The target is a PadR transcription regulator N-terminal domain-containing protein from a Candidatus Bathyarchaeota archaeon.

Target sequence: MANPITYQHEQYAPENPKKIQGQIIRGLRYFLVLHILKLQPMHGYKIITVIRKNFGIYLGPSSIYPLLRDLERWNYLESEWRTEDFHPKRVFKLTTQGQNLLRFIENSVGHMITGLRINGKTNQD

Starting nanobody (VHH), numbered sequentially along the chain: QVQLVESGGGLVQAGGSLRLSCGASGTSSRIFFMGWYRQASGKQRELVASIDKSGNALYADSVKGRFTISRDNAKNTVYLQMNSLKPEDTAVYYCKAIAAGSHDPDDYWGQGTQVTVSS

Predicted complex (target, then binder):
Amino acid sequence: MANPITYQHEQYAPENPKKIQGQIIRGLRYFLVLHILKLQPMHGYKIITVIRKNFGIYLGPSSIYPLLRDLERWNYLESEWRTEDFHPKRVFKLTTQGQNLLRFIENSVGHMITGLRINGKTNQD
Amino acid sequence: QVQLVESGGGLVQAGGSLRLSCGASGTSSRIFFMGWYRQASGKQRELVASIDKSGNALYADSVKGRFTISRDNAKNTVYLQMNSLKPEDTAVYYCKAIAAGSHDPDDYWGQGTQVTVSS
């Protein structure tokens, strides 16, 4: 295979896929939080950790807690303080309305992947 | 903001007793736990006892049976009755409160009160 010597001077951005992924994850943060909480109730730092472990993206407390407050104010989440082992944590969980919202968004995301049409063509072709 | 003021420290002979108190004042933060930590010279601060609003208490092994923590919820005050004191109990005793914060718990500390147990 020939060595692409001239290619080494081009500014190809292999980090662009990770940057693009990061923008997508940040744009879907409400959906992602709801989807994570479908698995189990969690405190805010656990949610941050789950996102980092699965996607390599850090959404810190300044991003996550306003989002959790919004979802709770809108009645998609509820929270309680758990005081296990003399170590209190604020645990969030989906309400019934939150579960319904998540299902609606899941269907919407699925449609974006499989249901787009352009001049009668679909993105499944 | 929660402010904690300890009192009741002092010098006591081994085998004696001392009662510490700690009053919480300031904002109406929801306090989950109050308790006592101690720090002997040159050592790390360690838990002595902690108590929740329902009266459930946790004690360090070194003080079980000798110390009793109690709480007056109406006064936001915690007490530590220290009996059968030993020279090893000599330390600065700090009151701690753990309260609801905006997303994580908030810790509040008192200034400390010296307890000295002479042999």

All structures and binding effects described here come from computation, not from measurement.

## Round 1: P105L

P105L, a replacement in the binder's CDR3, ranks far worse than the starting design. The proline rests against the target's W81 and P88, whereas the leucine variant cannot be placed reliably on the target. Proline is compact and stiffens a loop, so leucine may spoil both the fit and the shape of CDR3.

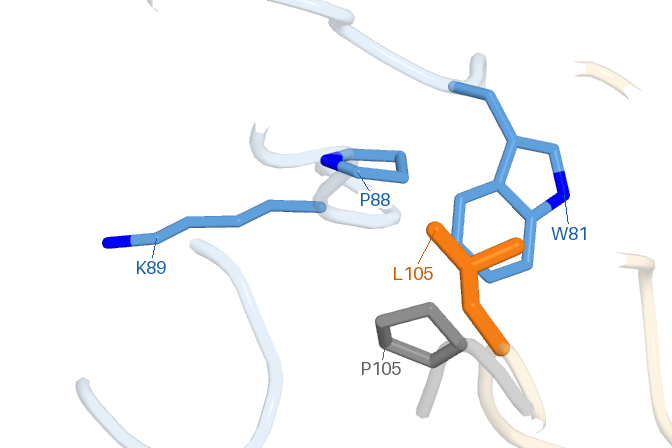
P105L laid onto the earlier pose near target W81, P88 and K89, with the old side chain gray, the new one orange and target residues blue. Each close-up shows one of several predicted models, with close polar atoms joined by dashes; the text counts only contacts that most of the models share.

## Round 2: I51K

In CDR2, I51K scores below the starting design. The isoleucine only grazes target F86, and with lysine the binding geometry becomes uncertain. So faint a contact explains little. This position usually faces a nanobody's core, where a charge would be poorly accommodated.

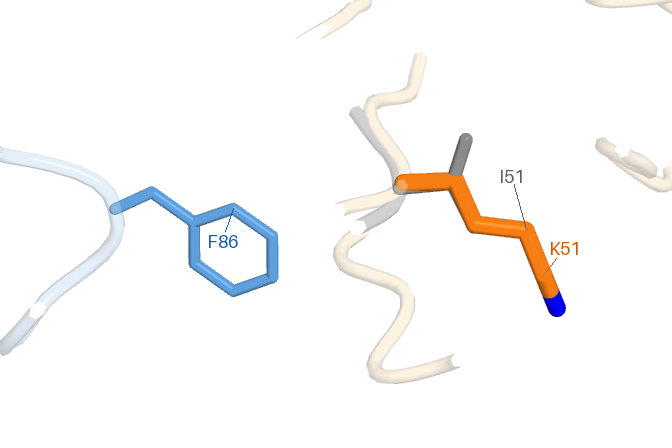
I51K superimposed on the earlier pose, beside target F86.

## Round 3: I51F

I51F also ranks worse. The marginal contact with target F86 gives way to a complex with no dependable arrangement, even though the side chain stays hydrophobic. Together with the lysine result, this suggests that isoleucine's size and shape help support CDR2.

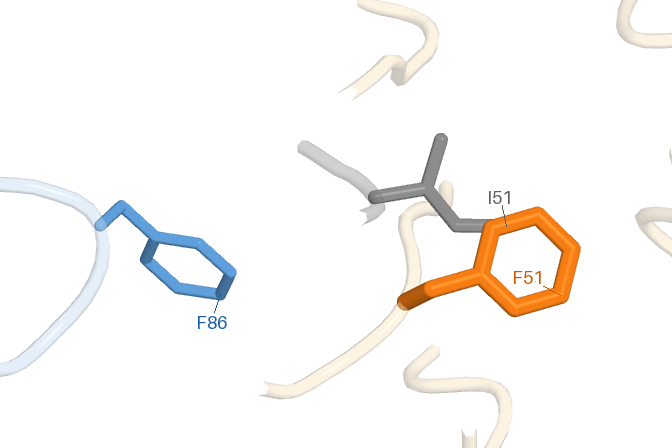
I51F beside target F86.

## Round 4: F32Y

Predicted binding is sharply reduced by F32Y in CDR1. The phenylalanine sits against target W81, T83 and P88, but the tyrosine version finds no convincing placement. The only addition is a hydroxyl, which may lack either room or a hydrogen-bond partner on this largely nonpolar patch.

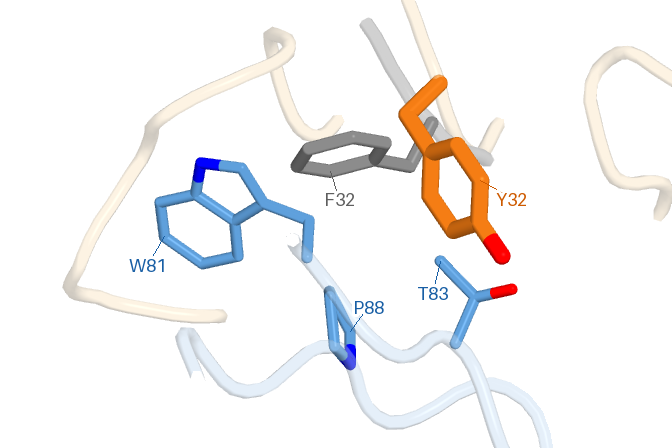
F32Y laid onto the earlier pose, with target W81, T83 and P88.

## Round 5: S102P

S102P, in CDR3, leaves predicted binding essentially unchanged. Serine and proline both hydrogen-bond to target R90 through the backbone, so the serine hydroxyl appears dispensable here. With nothing gained, the starting sequence remains the working design, the one on which the next replacement is made.

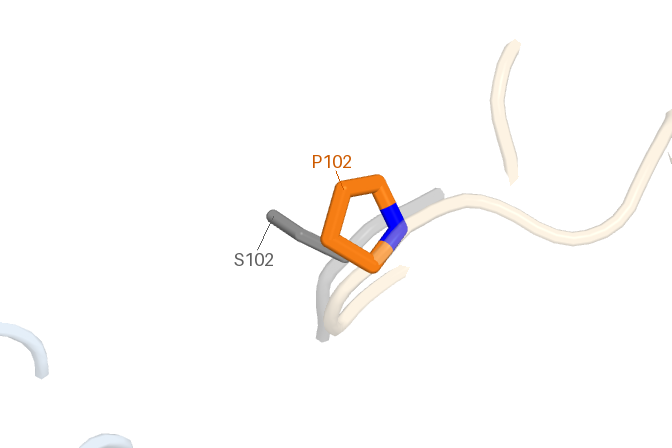
S102P, with no target residue near enough to be drawn.

## Round 6: D52V

The CDR2 replacement D52V is computed to be strongly unfavorable. The aspartate hardly reaches target F86, yet with valine no trustworthy complex emerges. Direct contacts do not account for this. One possibility is that the carboxylate steadies the CDR2 turn through hydrogen bonds that valine cannot make.

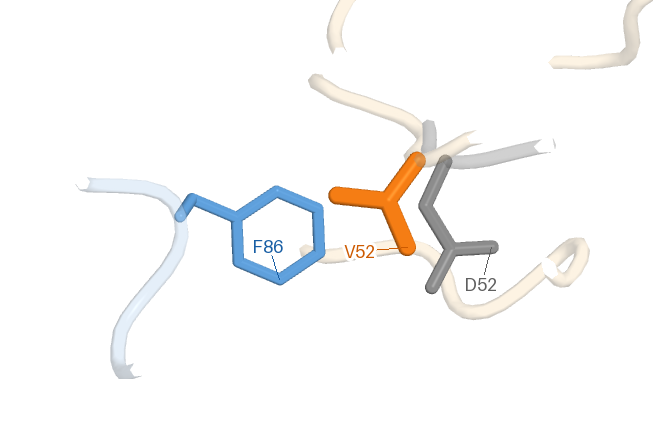
D52V overlaid on the earlier pose, near target F86.

## Round 7: S102G

S102G scores far below the working design. Where serine makes a backbone hydrogen bond to target R90, the glycine variant has no well-defined binding mode. Glycine could make the same bond in principle, and proline is tolerated, so the likely problem is excess flexibility in the loop.

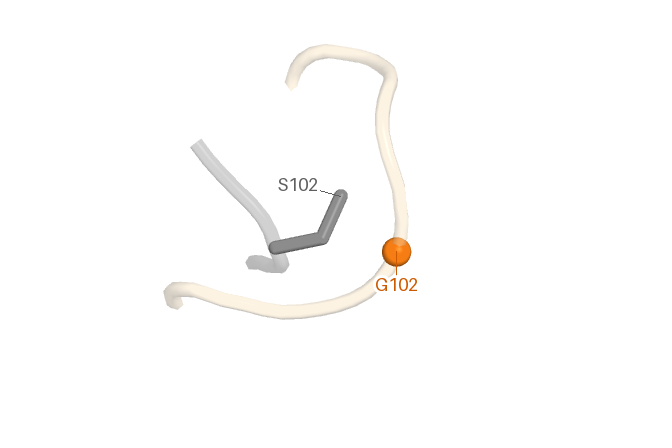
S102G laid onto the earlier pose, with no target residue within drawing range.

## Round 8: F33N

F33N in CDR1 reduces predicted binding. The phenylalanine ring lies against T83, F86 and P88 in a target loop, and with asparagine the binder's position is in doubt. A small polar amide is probably a poor partner for the nonpolar rings on that loop.

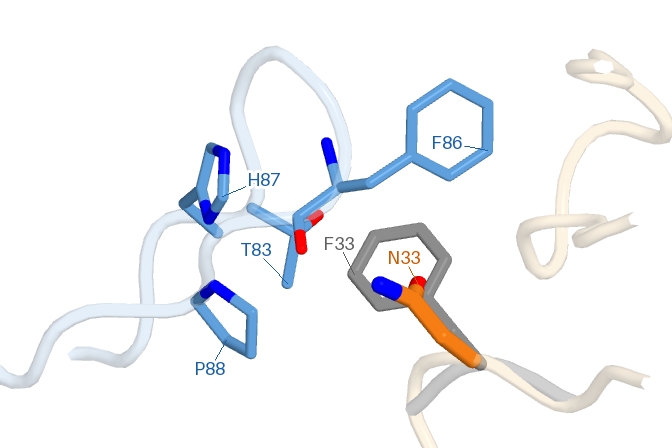
F33N with target T83, F86, H87 and P88.

## Round 9: H103W

With H103W in CDR3, the design ranks far worse. Histidine leans on Y65 in a target helix, while the tryptophan variant yields no credible bound structure. A larger aromatic offers more surface, but its fused rings may be too bulky or awkwardly shaped for this spot.

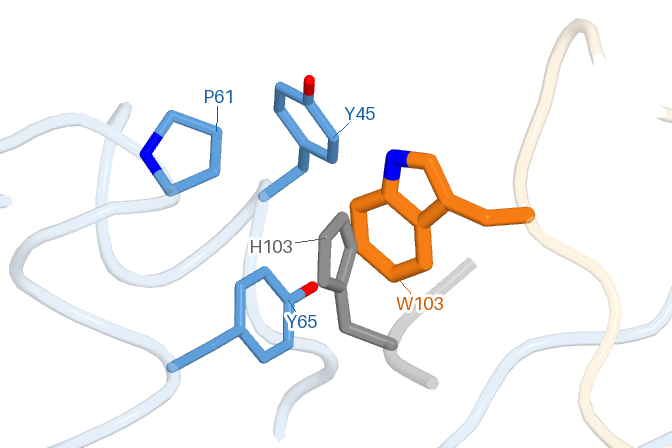
H103W superimposed on the earlier pose, with target Y45, P61 and Y65.

## Round 10: I98W

I98W, also in CDR3, is computed to be highly unfavorable. Isoleucine sits against target P88, and tryptophan leaves the docking unresolved. The large indole plausibly crowds the target loop and holds neighboring binder residues away from their partners.

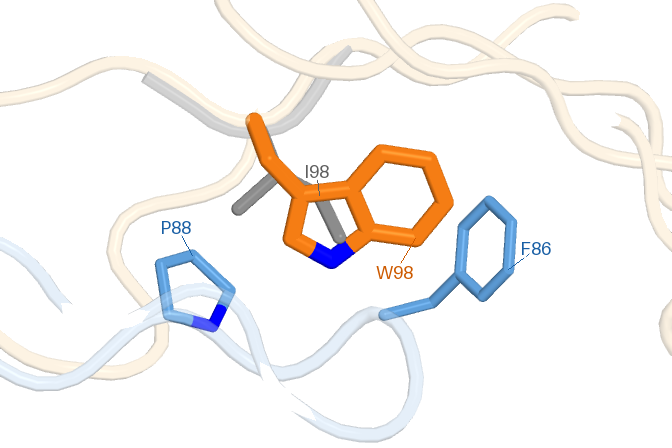
I98W laid onto the earlier pose, beside target F86 and P88.

## Round 11: L58K

L58K in CDR2 ranks better and joins the working design. Both leucine and lysine lie against target F86, so the contacts alone do not explain the gain. Lysine's hydrocarbon stem can cover an aromatic ring while its charged tip stays in water, which may suit a partly exposed position.

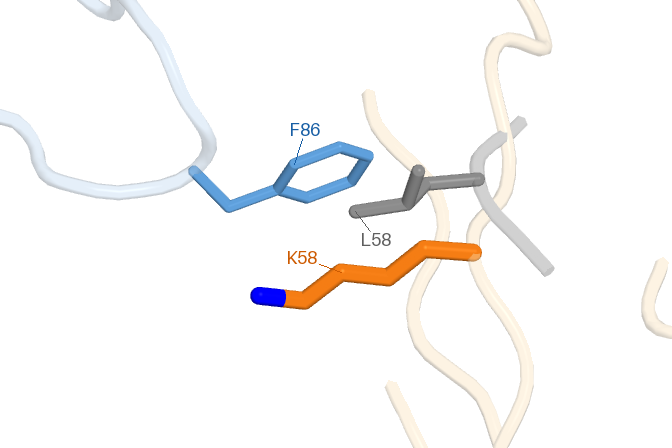
L58K beside target F86.

## Round 12: H103Y

Predicted binding is improved by H103Y, which is carried forward alongside L58K. Like histidine, tyrosine rests on target Y65, but it also hydrogen-bonds to that residue's backbone and reaches target R69. Next door, the binder's D104 gains contact with Y65 too. A single ring with a polar tip seems to engage more of the helix without the bulk of tryptophan.

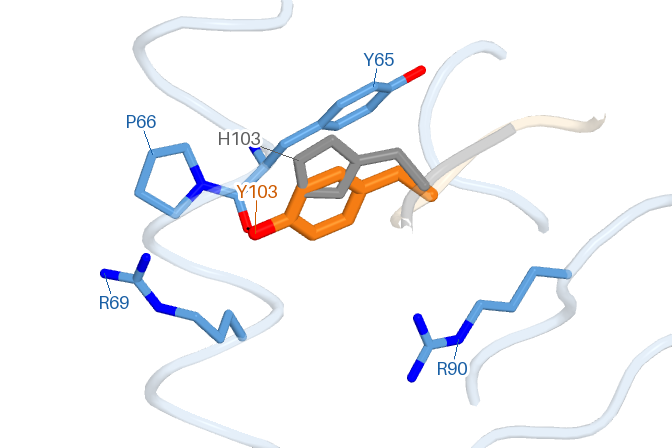
H103Y with target Y65, P66, R69 and R90.

## Round 13: F32L

F32L scores above the working design and is kept. Leucine retains phenylalanine's contact with target W81 but gives up T83 and P88. Elsewhere, the binder's framework residue Y37 gains a hydrogen bond to the backbone of target F86. A smaller side chain may let the binder settle differently, which would also fit the poor result with the larger tyrosine.

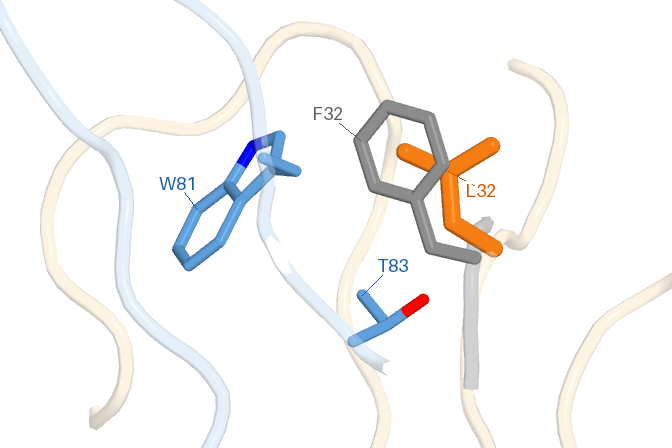
F32L near target W81 and T83, with the old binder laid onto the new pose.

## Round 14: F33V

F33V ranks about level with the working design, now L58K+H103Y+F32L, and is not adopted. In this background F33 touches target T83 and P88, and valine does the same. The binder's K58 picks up contact with target D85, while its Y37 loses the bond to target F86. Given the earlier asparagine result, nonpolar character seems to matter more here than an aromatic ring.

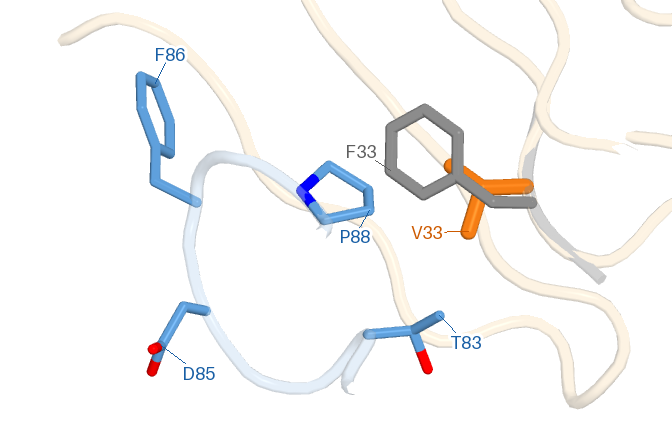
F33V with target T83, D85, F86 and P88.

## Round 15: G101R

G101R in CDR3 greatly reduces predicted binding. Glycine only brushes target R90, and the arginine variant has no reliable position on the target. Putting a long, positive side chain near another arginine could cause both crowding and repulsion. The loop may also need a backbone shape that glycine adopts most easily.

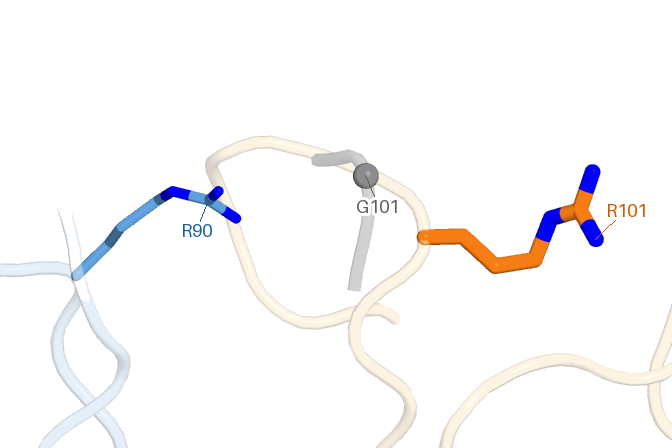
G101R beside target R90.

## Round 16: Y103I

Y103I ranks far worse. In the working design as modelled since F32L, Y103 nestles among target Y65, R69, E72, R90 and F92, and its hydrogen bond now goes to E72. Isoleucine keeps R69, R90 and F92 but loses Y65 and E72, and the bond from binder Y37 to target F86 also disappears. A short, branched side chain apparently cannot span this site.

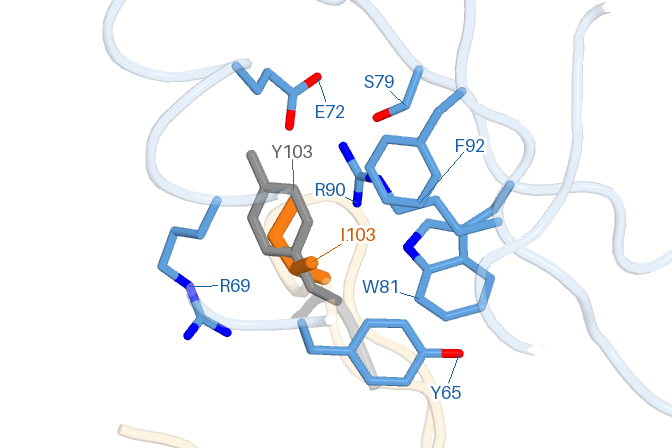
Y103I among target Y65, R69, E72, S79, W81, R90 and F92.

## Round 17: Y103N

The Y103N variant scores far below the working design. Tyrosine bridges the target's helix and strand residues, whereas asparagine produces no dependable complex. Its amide can form hydrogen bonds, but it is probably too short to reach target E72 and too small to fill the space left by the ring.

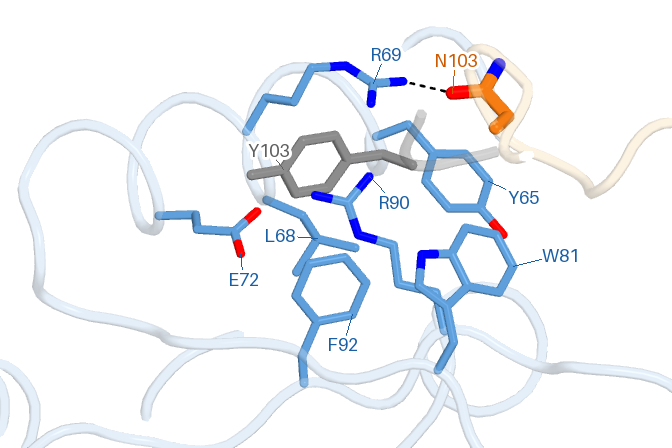
Y103N with target Y65, L68, R69, E72, W81, R90 and F92.

## Round 18: Y103F

Y103F is computed to be strongly unfavorable, so tyrosine stays. Phenylalanine still meets target Y65, R69, R90 and F92, and adds L68, but it loses both the contact and the hydrogen bond with E72. Elsewhere, binder K58 gains contact with target D85 and binder S102 with target W81, while hydrogen bonds vanish between binder Y37 and target F86 and between binder A100 and target R90. Since only the hydroxyl is removed, its bond to E72 may help position the wider interface.

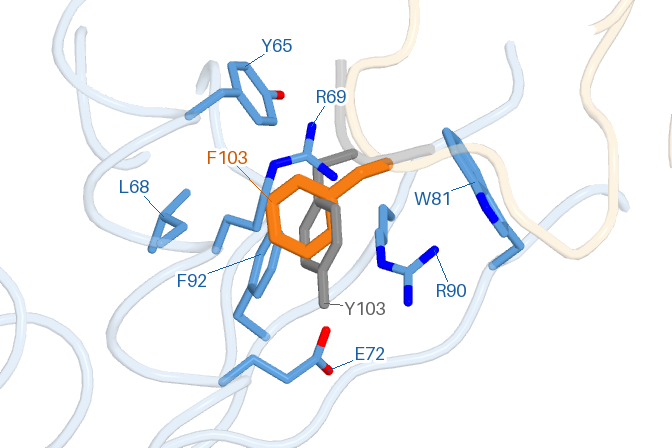
Y103F among target Y65, L68, R69, E72, W81, R90 and F92.

## The resulting design

The best design overall is F32L+L58K+H103Y. It ranks far better than the starting nanobody, and its interface is predicted with moderate confidence.

Final sequence: QVQLVESGGGLVQAGGSLRLSCGASGTSSRILFMGWYRQASGKQRELVASIDKSGNAKYADSVKGRFTISRDNAKNTVYLQMNSLKPEDTAVYYCKAIAAGSYDPDDYWGQGTQVTVSS

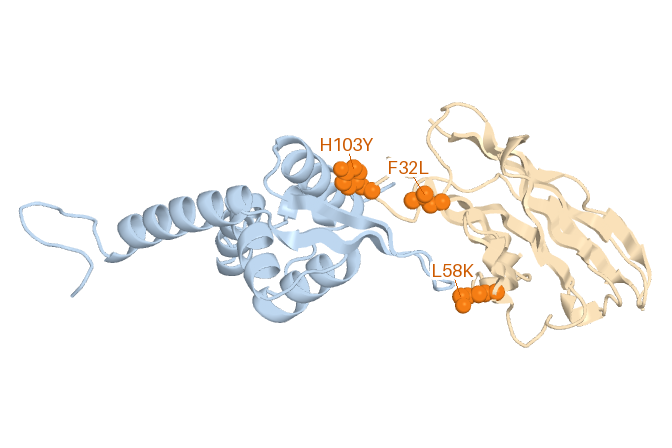
The whole final complex, with the target pale blue, the binder pale orange and the side chains of F32L+L58K+H103Y as orange spheres.

## What this target wants from a binder

The predictions favor a tyrosine at binder position 103, with its ring among target Y65, R69, R90 and F92 and its hydroxyl bonded to E72. Histidine ranks lower, and tryptophan, isoleucine, asparagine and even phenylalanine each bring a large drop.

The rest of CDR3 appears to depend on shape. Binder A100 and S102 make backbone hydrogen bonds to target R90, and S102 also to W81. Binder I98 covers target W81 and P88, D104 meets Y65, and P105 touches both Y65 and W81. The favored loop keeps isoleucine at 98, glycine at 101 and proline at 105, and proline at 102 is tolerated in the starting background. Tryptophan at 98, arginine at 101, glycine at 102 and leucine at 105 are best avoided.

Along the target's stretch from W81 to P88, the predictions favor nonpolar side chains without excess bulk: leucine at binder position 32 and phenylalanine or valine at 33, avoiding tyrosine at the former and asparagine at the latter. Target F86 is met by the binder's K58, preferred over leucine, and by framework L47, while framework Y37 bonds to its backbone. Binder I51 and D52 are best left in place: they hardly touch the target, yet every replacement tried there reduces predicted binding.